The binder, a nanobody, covers a surface formed by a helix, neighbouring strands and loops, and part of the C-terminal tail of its target, a SpoU-type tRNA/rRNA methyltransferase domain protein from the PVC group. All structures and binding effects described here come from computation, not measurement.

Target sequence: MRKLSHPELVARQQSRQKEPRLPFCVVLNNIRSLYNVGSIFRTADGAGVEKIWICGITGHPPDTQISKTALGAEKEVPWEYRRDAREVLRELKILGFQIVFLEQLAESTPYQDFHLSGPVCLVLGNEIAGVSEELVALCDKTLEIEMAGLKNSLNVGVAFGVVAFHLRHQLLGQRCAGNEKHKNDNVPRSPFAGFKP

Starting nanobody sequence: EVQLQASGGGLVQAGGSLRLSCAASGSLSSKYALAWYRQSPGKERELVAKSIYEFTTYADSVKGRFTISNDAAKNTVDLQMNSLKPEDTAVYYCNALRILAGGTTGRIYDVWGQGTQVTVSS

Here is the predicted structure of the unmutated complex.
């Protein structure tokens, strides 16, 4: 068994970068920690997220604290700041996105039981307060990560990583099925092509 | 700037089929969610079918009978309508929609084609 060298990892990653990003966007609503914002950017890049919507009090690039954890991902993943997340969510619903919150609510479903019914927007909320009731009223599904130990929550960046790669797996599966249905169009549509902050 | 032209409407007996086509004069590439709506006299316009990415959505009243599809070579969005019912009688409109890029506020850019009449006789 052999650990890959840095040049070998770079070469493998370069072959993957030619794949289109997934019909998957993320809303960061009132994230307090710039460390978490940068971590989320890095994870989003790895998961193939197409766009990050930065909302409310959430800090955004350029910022040296974000760069410390994003490691360049903030230059690769498209993003846009919008003051009011509710307007973003309403626009995404009009486009046909399924709005999914990561939050421990009475109606939440364990994340592994989630199944796609459309392109997905994952909403992440404040590290302490979570997601407001006004935003939850706009959601189609709420997901939770079941906790078995003493602690009842995870850091938002960690929680995002768990759910984002689950959604990536499902979205990749749908892409194969969708391509079989679109005999004259093998490239997924993206409503965000060409946007830059 | 995109212009849309819907065509393929007409008179058909119940149980019949029609294929509607929506041709674009500009690029409909990856920037747009594409849809068909319909409107009966005195009623509000309702969604019939929507296509975004590899996903499609249908109104409950048309599921299993209608199919939305894209033809990238012809730059069209089509609606295949089978097992037509008198209730499907309406003016059918195609729609292309996207979010415009821009600062702290967003805008929906919303383009509609001219309608095409579908009449289903009993």
């Amino acid at each position: 068994m052999r650990k890959l060298s840095h040049p070998e990892l770079v070469a493998r990653q370069q072959s993957r970068q030619k794949e289109p990003r997934l019909p998957f966007c993320v809303v960061l609503n009132n994230i307090r920690s710039l460390y978490n914002v940068g971590s989320i950017f890095r994870t989003a890049d790895g998961a193939g997220v197409e766009k990050i919507w930065i909302c409310g009090i959430t800090g955004h690039p350029p910022d040296t604290q974000i760069s410390k954890t994003a490691l360049g991902a903030e230059k690769e993943v498209p993003w846009e700041y919008r003051r009011d997340a509710r307007e973003v969510l309403r626009e995404l619903k009009i486009l046909g996105f399924q709005i999914v919150f990561l939050e421990q609510l009475a109606e939440s479903t364990p994340y592994q039981d989630f199944h796609l019914s459309g392109p997905v927007c994952l909403v992440l909320g404040n590290e302490i307060a979570g997601v407001s009731e006004e935003l939850v009223a706009l959601c189609d599904k709420t997901l939770e990560i079941e906790m078995a130990g003493l602690k009842n929550s995870l850091n938002v960046g960690v929680a995002f990583g768990v759910v984002a790669f689950h959604l990536r797996h499902q979205l990749l599966g749908q892409r194969c099925a969708g391509n079989e249905k679109h005999k004259n169009d093998n490239v997924p549509r993206s409503p965000f092509a060409g946007f830059k902050p | 700037e995109v212009q849309l032209q819907a065509s393929g409407g007409g008179l058909v007996q119940a149980g019949g089929s029609l294929r509607l086509s929506c041709a674009a004069s500009g690029s409909l590439s990856s920037k747009y969610a594409l849809a068909w709506y319909r409107q009966s006299p005195g009623k509000e316009r309702e969604l019939v079918a929507k296509s975004i990415y590899e996903f499609t959505t249908y109104a409950d009243s048309v599921k299993g009978r209608f199919t939305i599809s894209n033809d990238a070579a012809k730059n069209t969005v089509d609606l295949q309508m089978n097992s037509l019912k008198p209730e499907d009688t309406a003016v059918y409109y195609c729609n292309a929609l996207r979010i415009l890029a821009g600062g702290t506020t967003g805008r929906i850019y919303d383009v509609w084609g001219q309608g095409t009449q579908v009449t289903v006789s009993s």

Residues are numbered sequentially along each chain, not by an antibody scheme. Each variant is made from, and compared with, the best design so far, called the working design.

The first variant has aspartate in place of Tyr53 in CDR2 and leucine in place of Gly106 in CDR3. It is predicted to bind far worse, with no reliable placement on the target. Tyr53 rests against the target's Pro23, Phe97, Pro119 and tail and hydrogen-bonds to its Glu50, whereas Gly106 only grazes the surface. Losing the ring is the likelier cause, but this pair cannot separate the two effects.

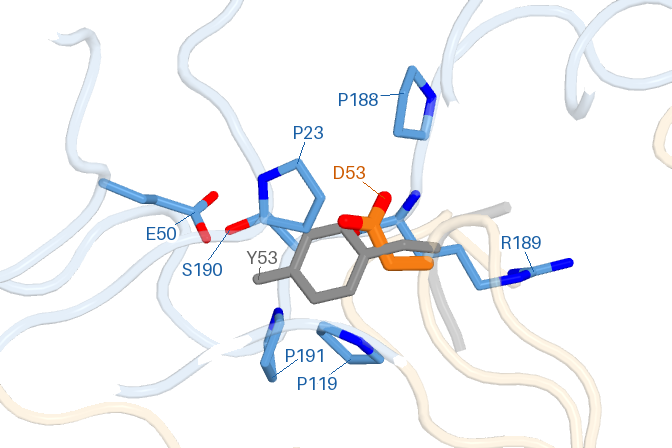
Aspartate in place of Tyr53, overlaid on the earlier pose near Pro23, Glu50 and Pro119, with the old side chain gray, the new one orange and target residues blue. Only one of the repeated predictions is pictured each time, with dashes for its possible hydrogen bonds; the discussion ignores those that don't recur across predictions.

Asparagine in place of Gly106 leaves predicted affinity about the same. The glycine skims the target's Arg82 and Glu91, and the asparagine finds no lasting partner. Nearby, the binder's Arg107 gains a salt bridge to the target's Glu80 but approaches the like charge of Arg82, and some CDR3 packing is lost. These changes may offset one another, and the mutation is not kept.

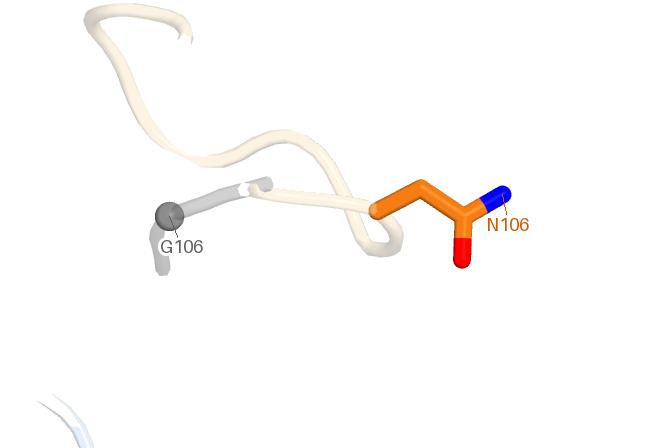
Asparagine in place of Gly106, with the old binder overlaid on the new pose and no target residue close enough to draw.

With serine in place of Thr104 in CDR3, no appreciable change in binding is expected. The threonine packs against the target's Tyr81, while serine, a methyl group smaller, only brushes Tyr81 and Arg82. That packing appears to contribute little, and the starting sequence remains the working design.

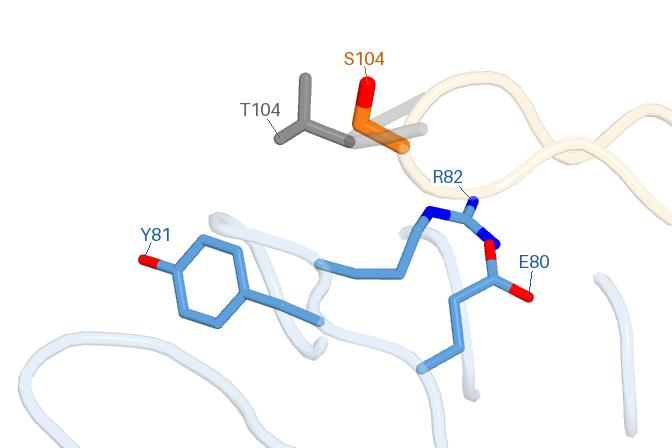
Serine in place of Thr104, near the target's Glu80, Tyr81 and Arg82.

Arginines in place of both Tyr32 in CDR1 and Phe55 in CDR2 are predicted to impair binding severely, leaving the complex uncertain. Tyr32 has only marginal contact with the target's Arg189, but Phe55 lies against Pro23, Ser117, Gly118, Pro119 and Gln174. A flexible, charged chain probably suits that surface less well than a flat ring, although neither mutation is tested alone.

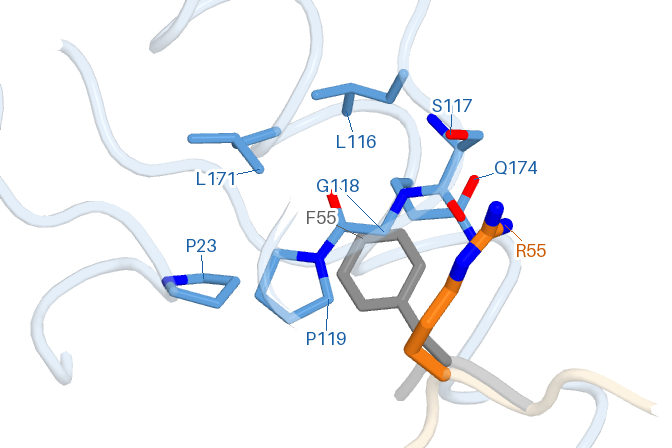
Arginine in place of Phe55, overlaid on the earlier pose near the target's Pro23, Pro119 and Gln174.

Leucine in place of Lys50 in CDR2 is expected to reduce affinity sharply. The lysine hydrogen-bonds to the backbone of the target's Ile94, near the end of a helix, where exposed carbonyls welcome a positively charged donor. Leucine cannot make this bond, which may be why no dependable pose emerges.

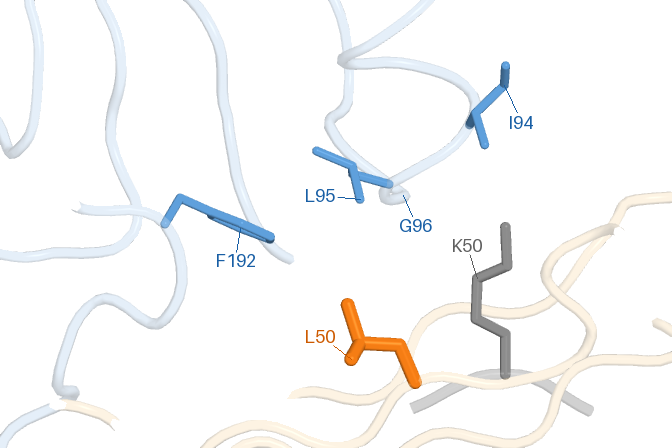
Leucine in place of Lys50, near the target's Ile94, Leu95 and Gly96.

Predicted affinity is much lower with leucine in place of Tyr53, and the binding mode is unresolved. Leucine is hydrophobic, but it lacks both the broad ring that meets the target's prolines and the hydroxyl that reaches its Glu50. Hydrophobicity alone seems insufficient here.

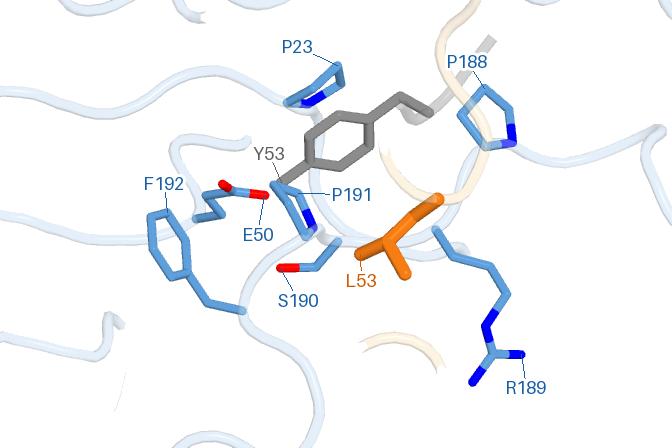
Leucine in place of Tyr53, near the target's Pro23, Glu50 and Pro191.

Glycine in place of Arg107 in CDR3 is predicted to improve binding. The arginine makes only glancing contact with the target's Glu91, whereas the glycine hydrogen-bonds to it through the backbone. The binder's Ile99 also gains packing against the target's Leu92, while Thr104 leaves Tyr81. Glycine's conformational freedom plausibly lets the loop settle closer to the helix. This variant becomes the working design.

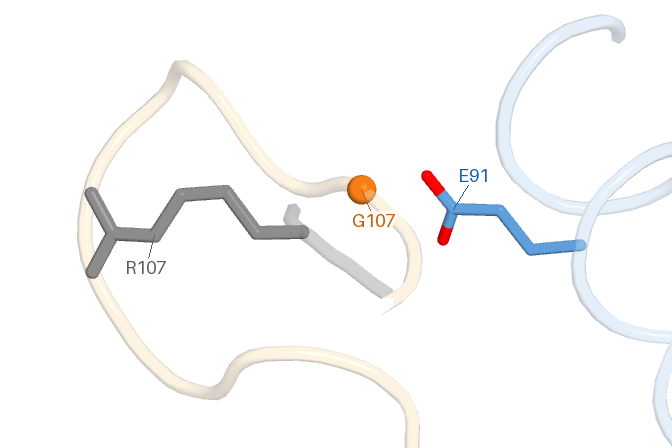
Glycine in place of Arg107, beside the target's Glu91.

A variant with arginine in place of Ile108, the next CDR3 residue, is predicted to bind much worse. The isoleucine packs against the target's Glu91 and Ile94, and the arginine retains only Glu91, forming no salt bridge despite the opposite charges. The binder shifts, and its Ile99 loses the target's Trp53, Glu91 and Leu92. A nonpolar residue at 108 may help seat the whole loop.

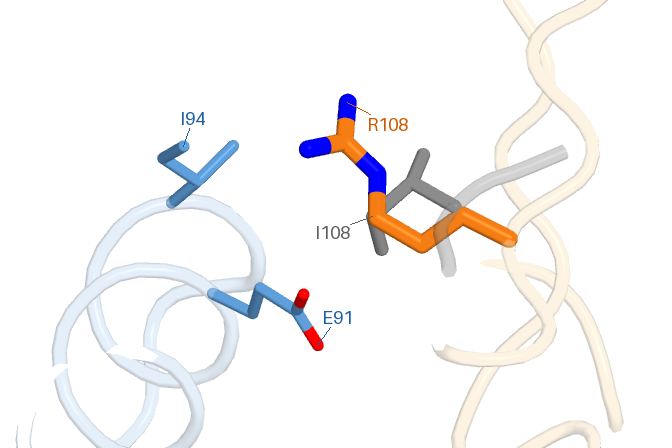
Arginine in place of Ile108, near the target's Glu91 and Ile94, with the old binder overlaid on the new pose.

Aspartate in place of Tyr53, now as a single mutation, is expected to hurt binding greatly and yields no trustworthy pose. In the working design, the tyrosine retains its extensive packing and hydrogen-bonds to the target's Glu50, Ser190 and the backbone of Arg189. Aspartate removes the ring and would bring a negative charge toward Glu50. This mutation could therefore account for the first variant's result by itself, and together with leucine it suggests that the site needs tyrosine's size and shape.

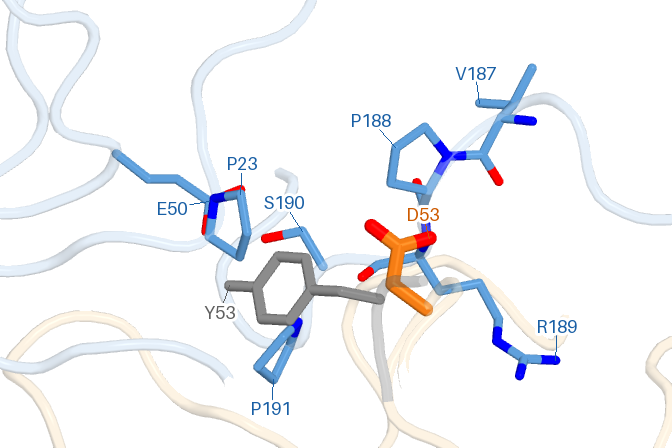
Aspartate in place of Tyr53, overlaid on the earlier pose near the target's Glu50, Arg189 and Ser190.

Arginine in place of Ser30 in CDR1 is expected to enhance affinity. The serine makes a backbone hydrogen bond with the target's Ser190, whereas the long arginine packs against Phe192 and Pro197 in the tail, though near the like charge of Arg175. The pose shifts: the binder's Glu54 forms a salt bridge with Arg175, Ser51 meets Pro191, and Lys50 adds a bond to the Leu95 backbone. These gains apparently outweigh the repulsion and the lost contact between the binder's Ala101 and the target's Phe195. Arg30 joins Gly107 in the working design.

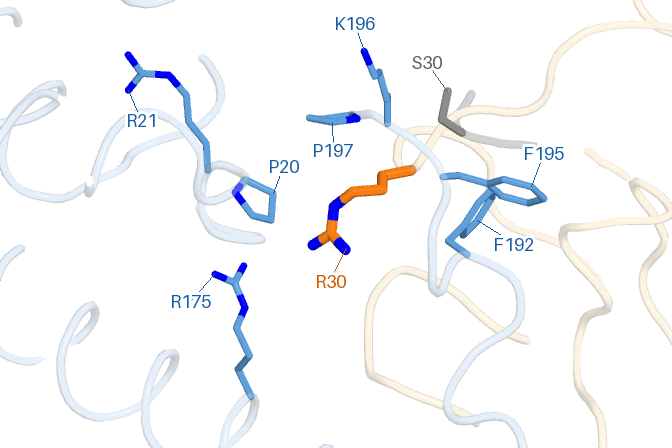
Arginine in place of Ser30, near the target's Arg175, Phe192 and Pro197.

With proline in place of Leu100 in CDR3, predicted affinity is lower. The leucine's backbone hydrogen-bonds to the target's Arg82, but the proline merely grazes Glu80. Its ring restricts the backbone and may reshape the loop. The binder moves, giving up the recently gained contacts of Arg30, Lys50 and Ser51 with the target's Pro197, Leu95 and Pro191.

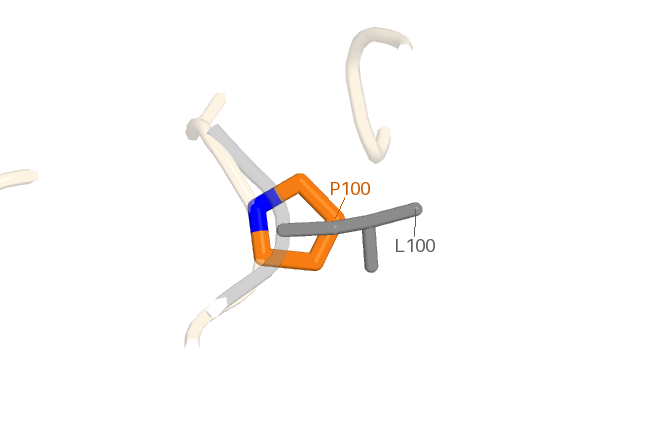
Proline in place of Leu100, with no target residue close enough to draw.

Tyrosine in place of Phe55, combined with aspartate in place of Gly102 in CDR3, is predicted to impair binding heavily, and the binder's position becomes unclear. Phe55 now also contacts the target's Leu116, and a hydroxyl could be hard to accommodate in this snug site. Gly102 lies at the fringe of the target's Glu80, which could repel an aspartate. Either mutation, or both, may be responsible.

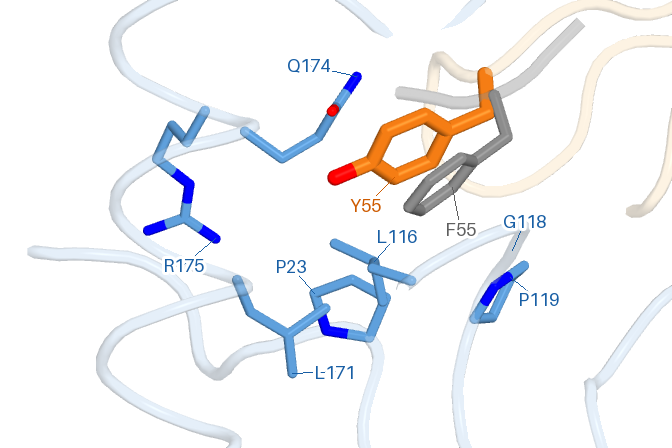
Tyrosine in place of Phe55, overlaid on the earlier pose near the target's Pro23, Leu116 and Pro119.

The next variant carries tyrosine in place of Leu97 and proline in place of Gly107, both in CDR3. Its predicted affinity is far lower, and no convincing complex forms in the model. Leu97 packs against the target's Leu95, where a larger ring may not fit. Proline lacks the amide hydrogen with which Gly107 presumably bonds to the target's Glu91. The contributions of the two cannot be separated.

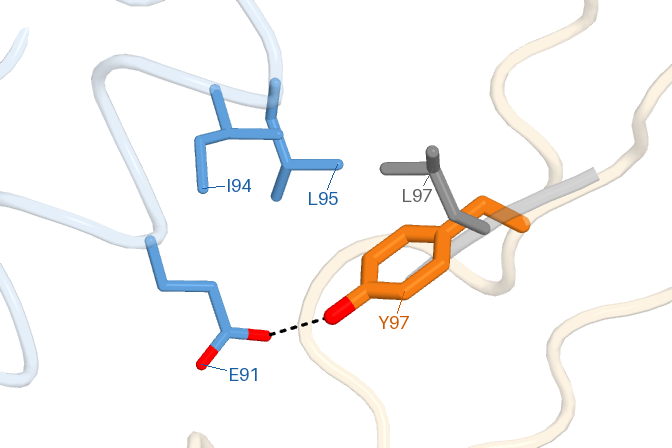
Tyrosine in place of Leu97, near the target's Glu91, Ile94 and Leu95.

Phenylalanine in place of Leu100 is expected to hurt binding substantially. The ring packs against the target's Cys25, Glu50, Lys51, Trp53, Leu92 and Phe97, but the backbone bond to Arg82 disappears. The binder's Arg30 also loses the target's Pro197, and its Ala33 and Lys50 lose their contacts with Leu95. As with proline, the change seems to disturb interactions well beyond position 100, and the added packing does not compensate.

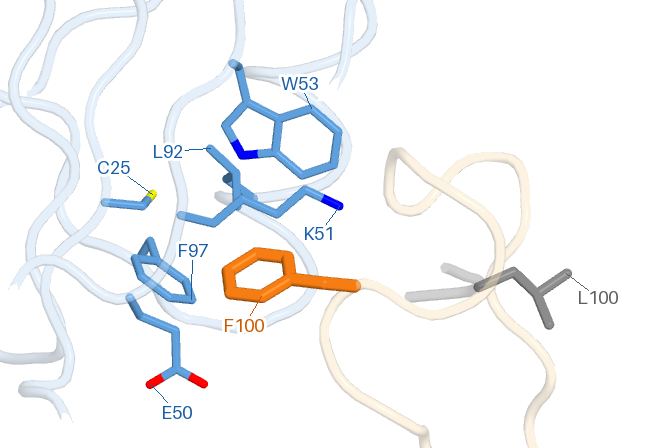
Phenylalanine in place of Leu100, near the target's Lys51, Trp53 and Phe97, with the old binder overlaid on the new pose.

Serine in place of Ala101, together with leucine in place of Ile108, gives a variant that is predicted to bind better. Position 101 only brushes the target's Lys51 and Glu80, before and after. In the current pose Ile108 packs against the target's Glu91 alone, while the differently branched leucine also reaches Ile94. That nonpolar contact is a plausible source of the gain, though neither mutation is isolated. Both are carried into the working design.

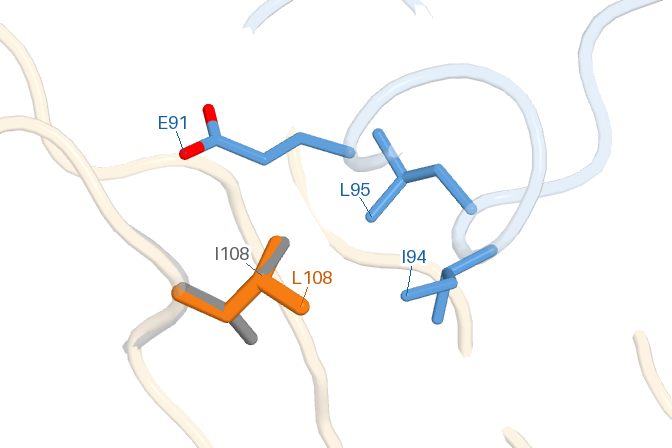
Leucine in place of Ile108, near the target's Glu91, Ile94 and Leu95.

Alanine in place of Lys50 is predicted to reduce affinity drastically, leaving no reliable pose. It removes the lysine's hydrogen bonds to the backbone of the target's Ile94 and Leu95. Since a small and a large nonpolar residue fare alike here, the missing charged donor is a likelier explanation than crowding.

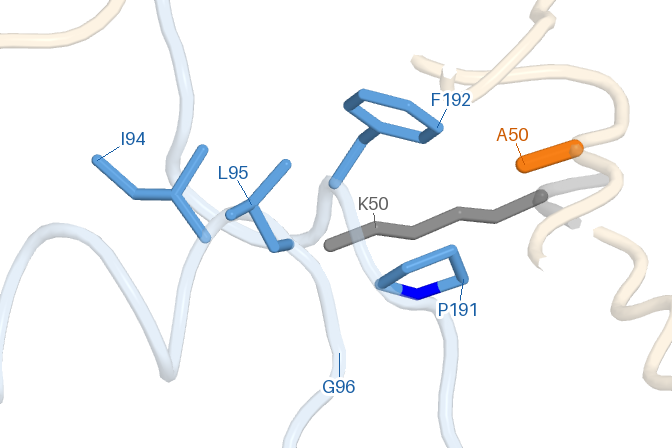
Alanine in place of Lys50, near the target's Ile94, Leu95 and Gly96.

The best design overall carries Arg30, Ser101, Gly107 and Leu108. It is predicted to bind far better than the starting nanobody, and its interface is modelled with confidence. In this model, Arg30 also forms a salt bridge with the target's Glu50.

Final nanobody sequence: EVQLQASGGGLVQAGGSLRLSCAASGSLSRKYALAWYRQSPGKERELVAKSIYEFTTYADSVKGRFTISNDAAKNTVDLQMNSLKPEDTAVYYCNALRILSGGTTGGLYDVWGQGTQVTVSS

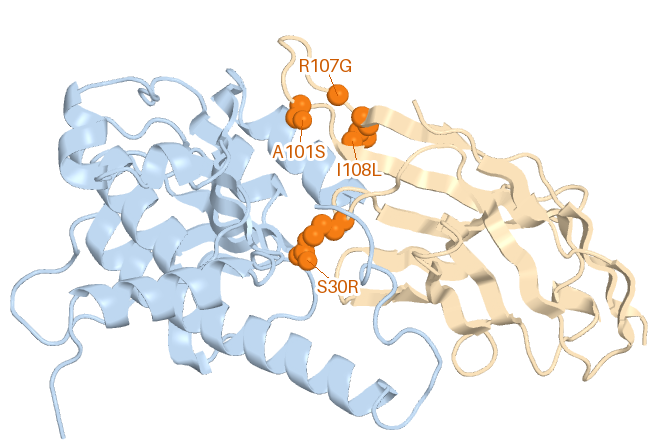
The final complex, with the target pale blue, the binder pale orange and the side chains that differ from the start as orange spheres.

The predictions favor a binder anchored through CDR2, with lysine at 50 bonding to the backbone of the target's Ile94 and Leu95, and tyrosine at 53 packing on its prolines and bonding to its Glu50. Phenylalanine at 55 also appears worth keeping, although it is changed only in paired mutations. In CDR1, they favor a long arginine at 30 that reaches the target's tail. In CDR3, they favor aliphatic side chains at 97, 99 and 108 against the target's helix, glycine at 107 for a backbone bond to Glu91, and leucine at 100, while 104 and 106 tolerate the small polar residues tried. They disfavor nonpolar replacements at 50, aspartate or leucine at 53, arginine at 108, and proline or a bulky ring at 100.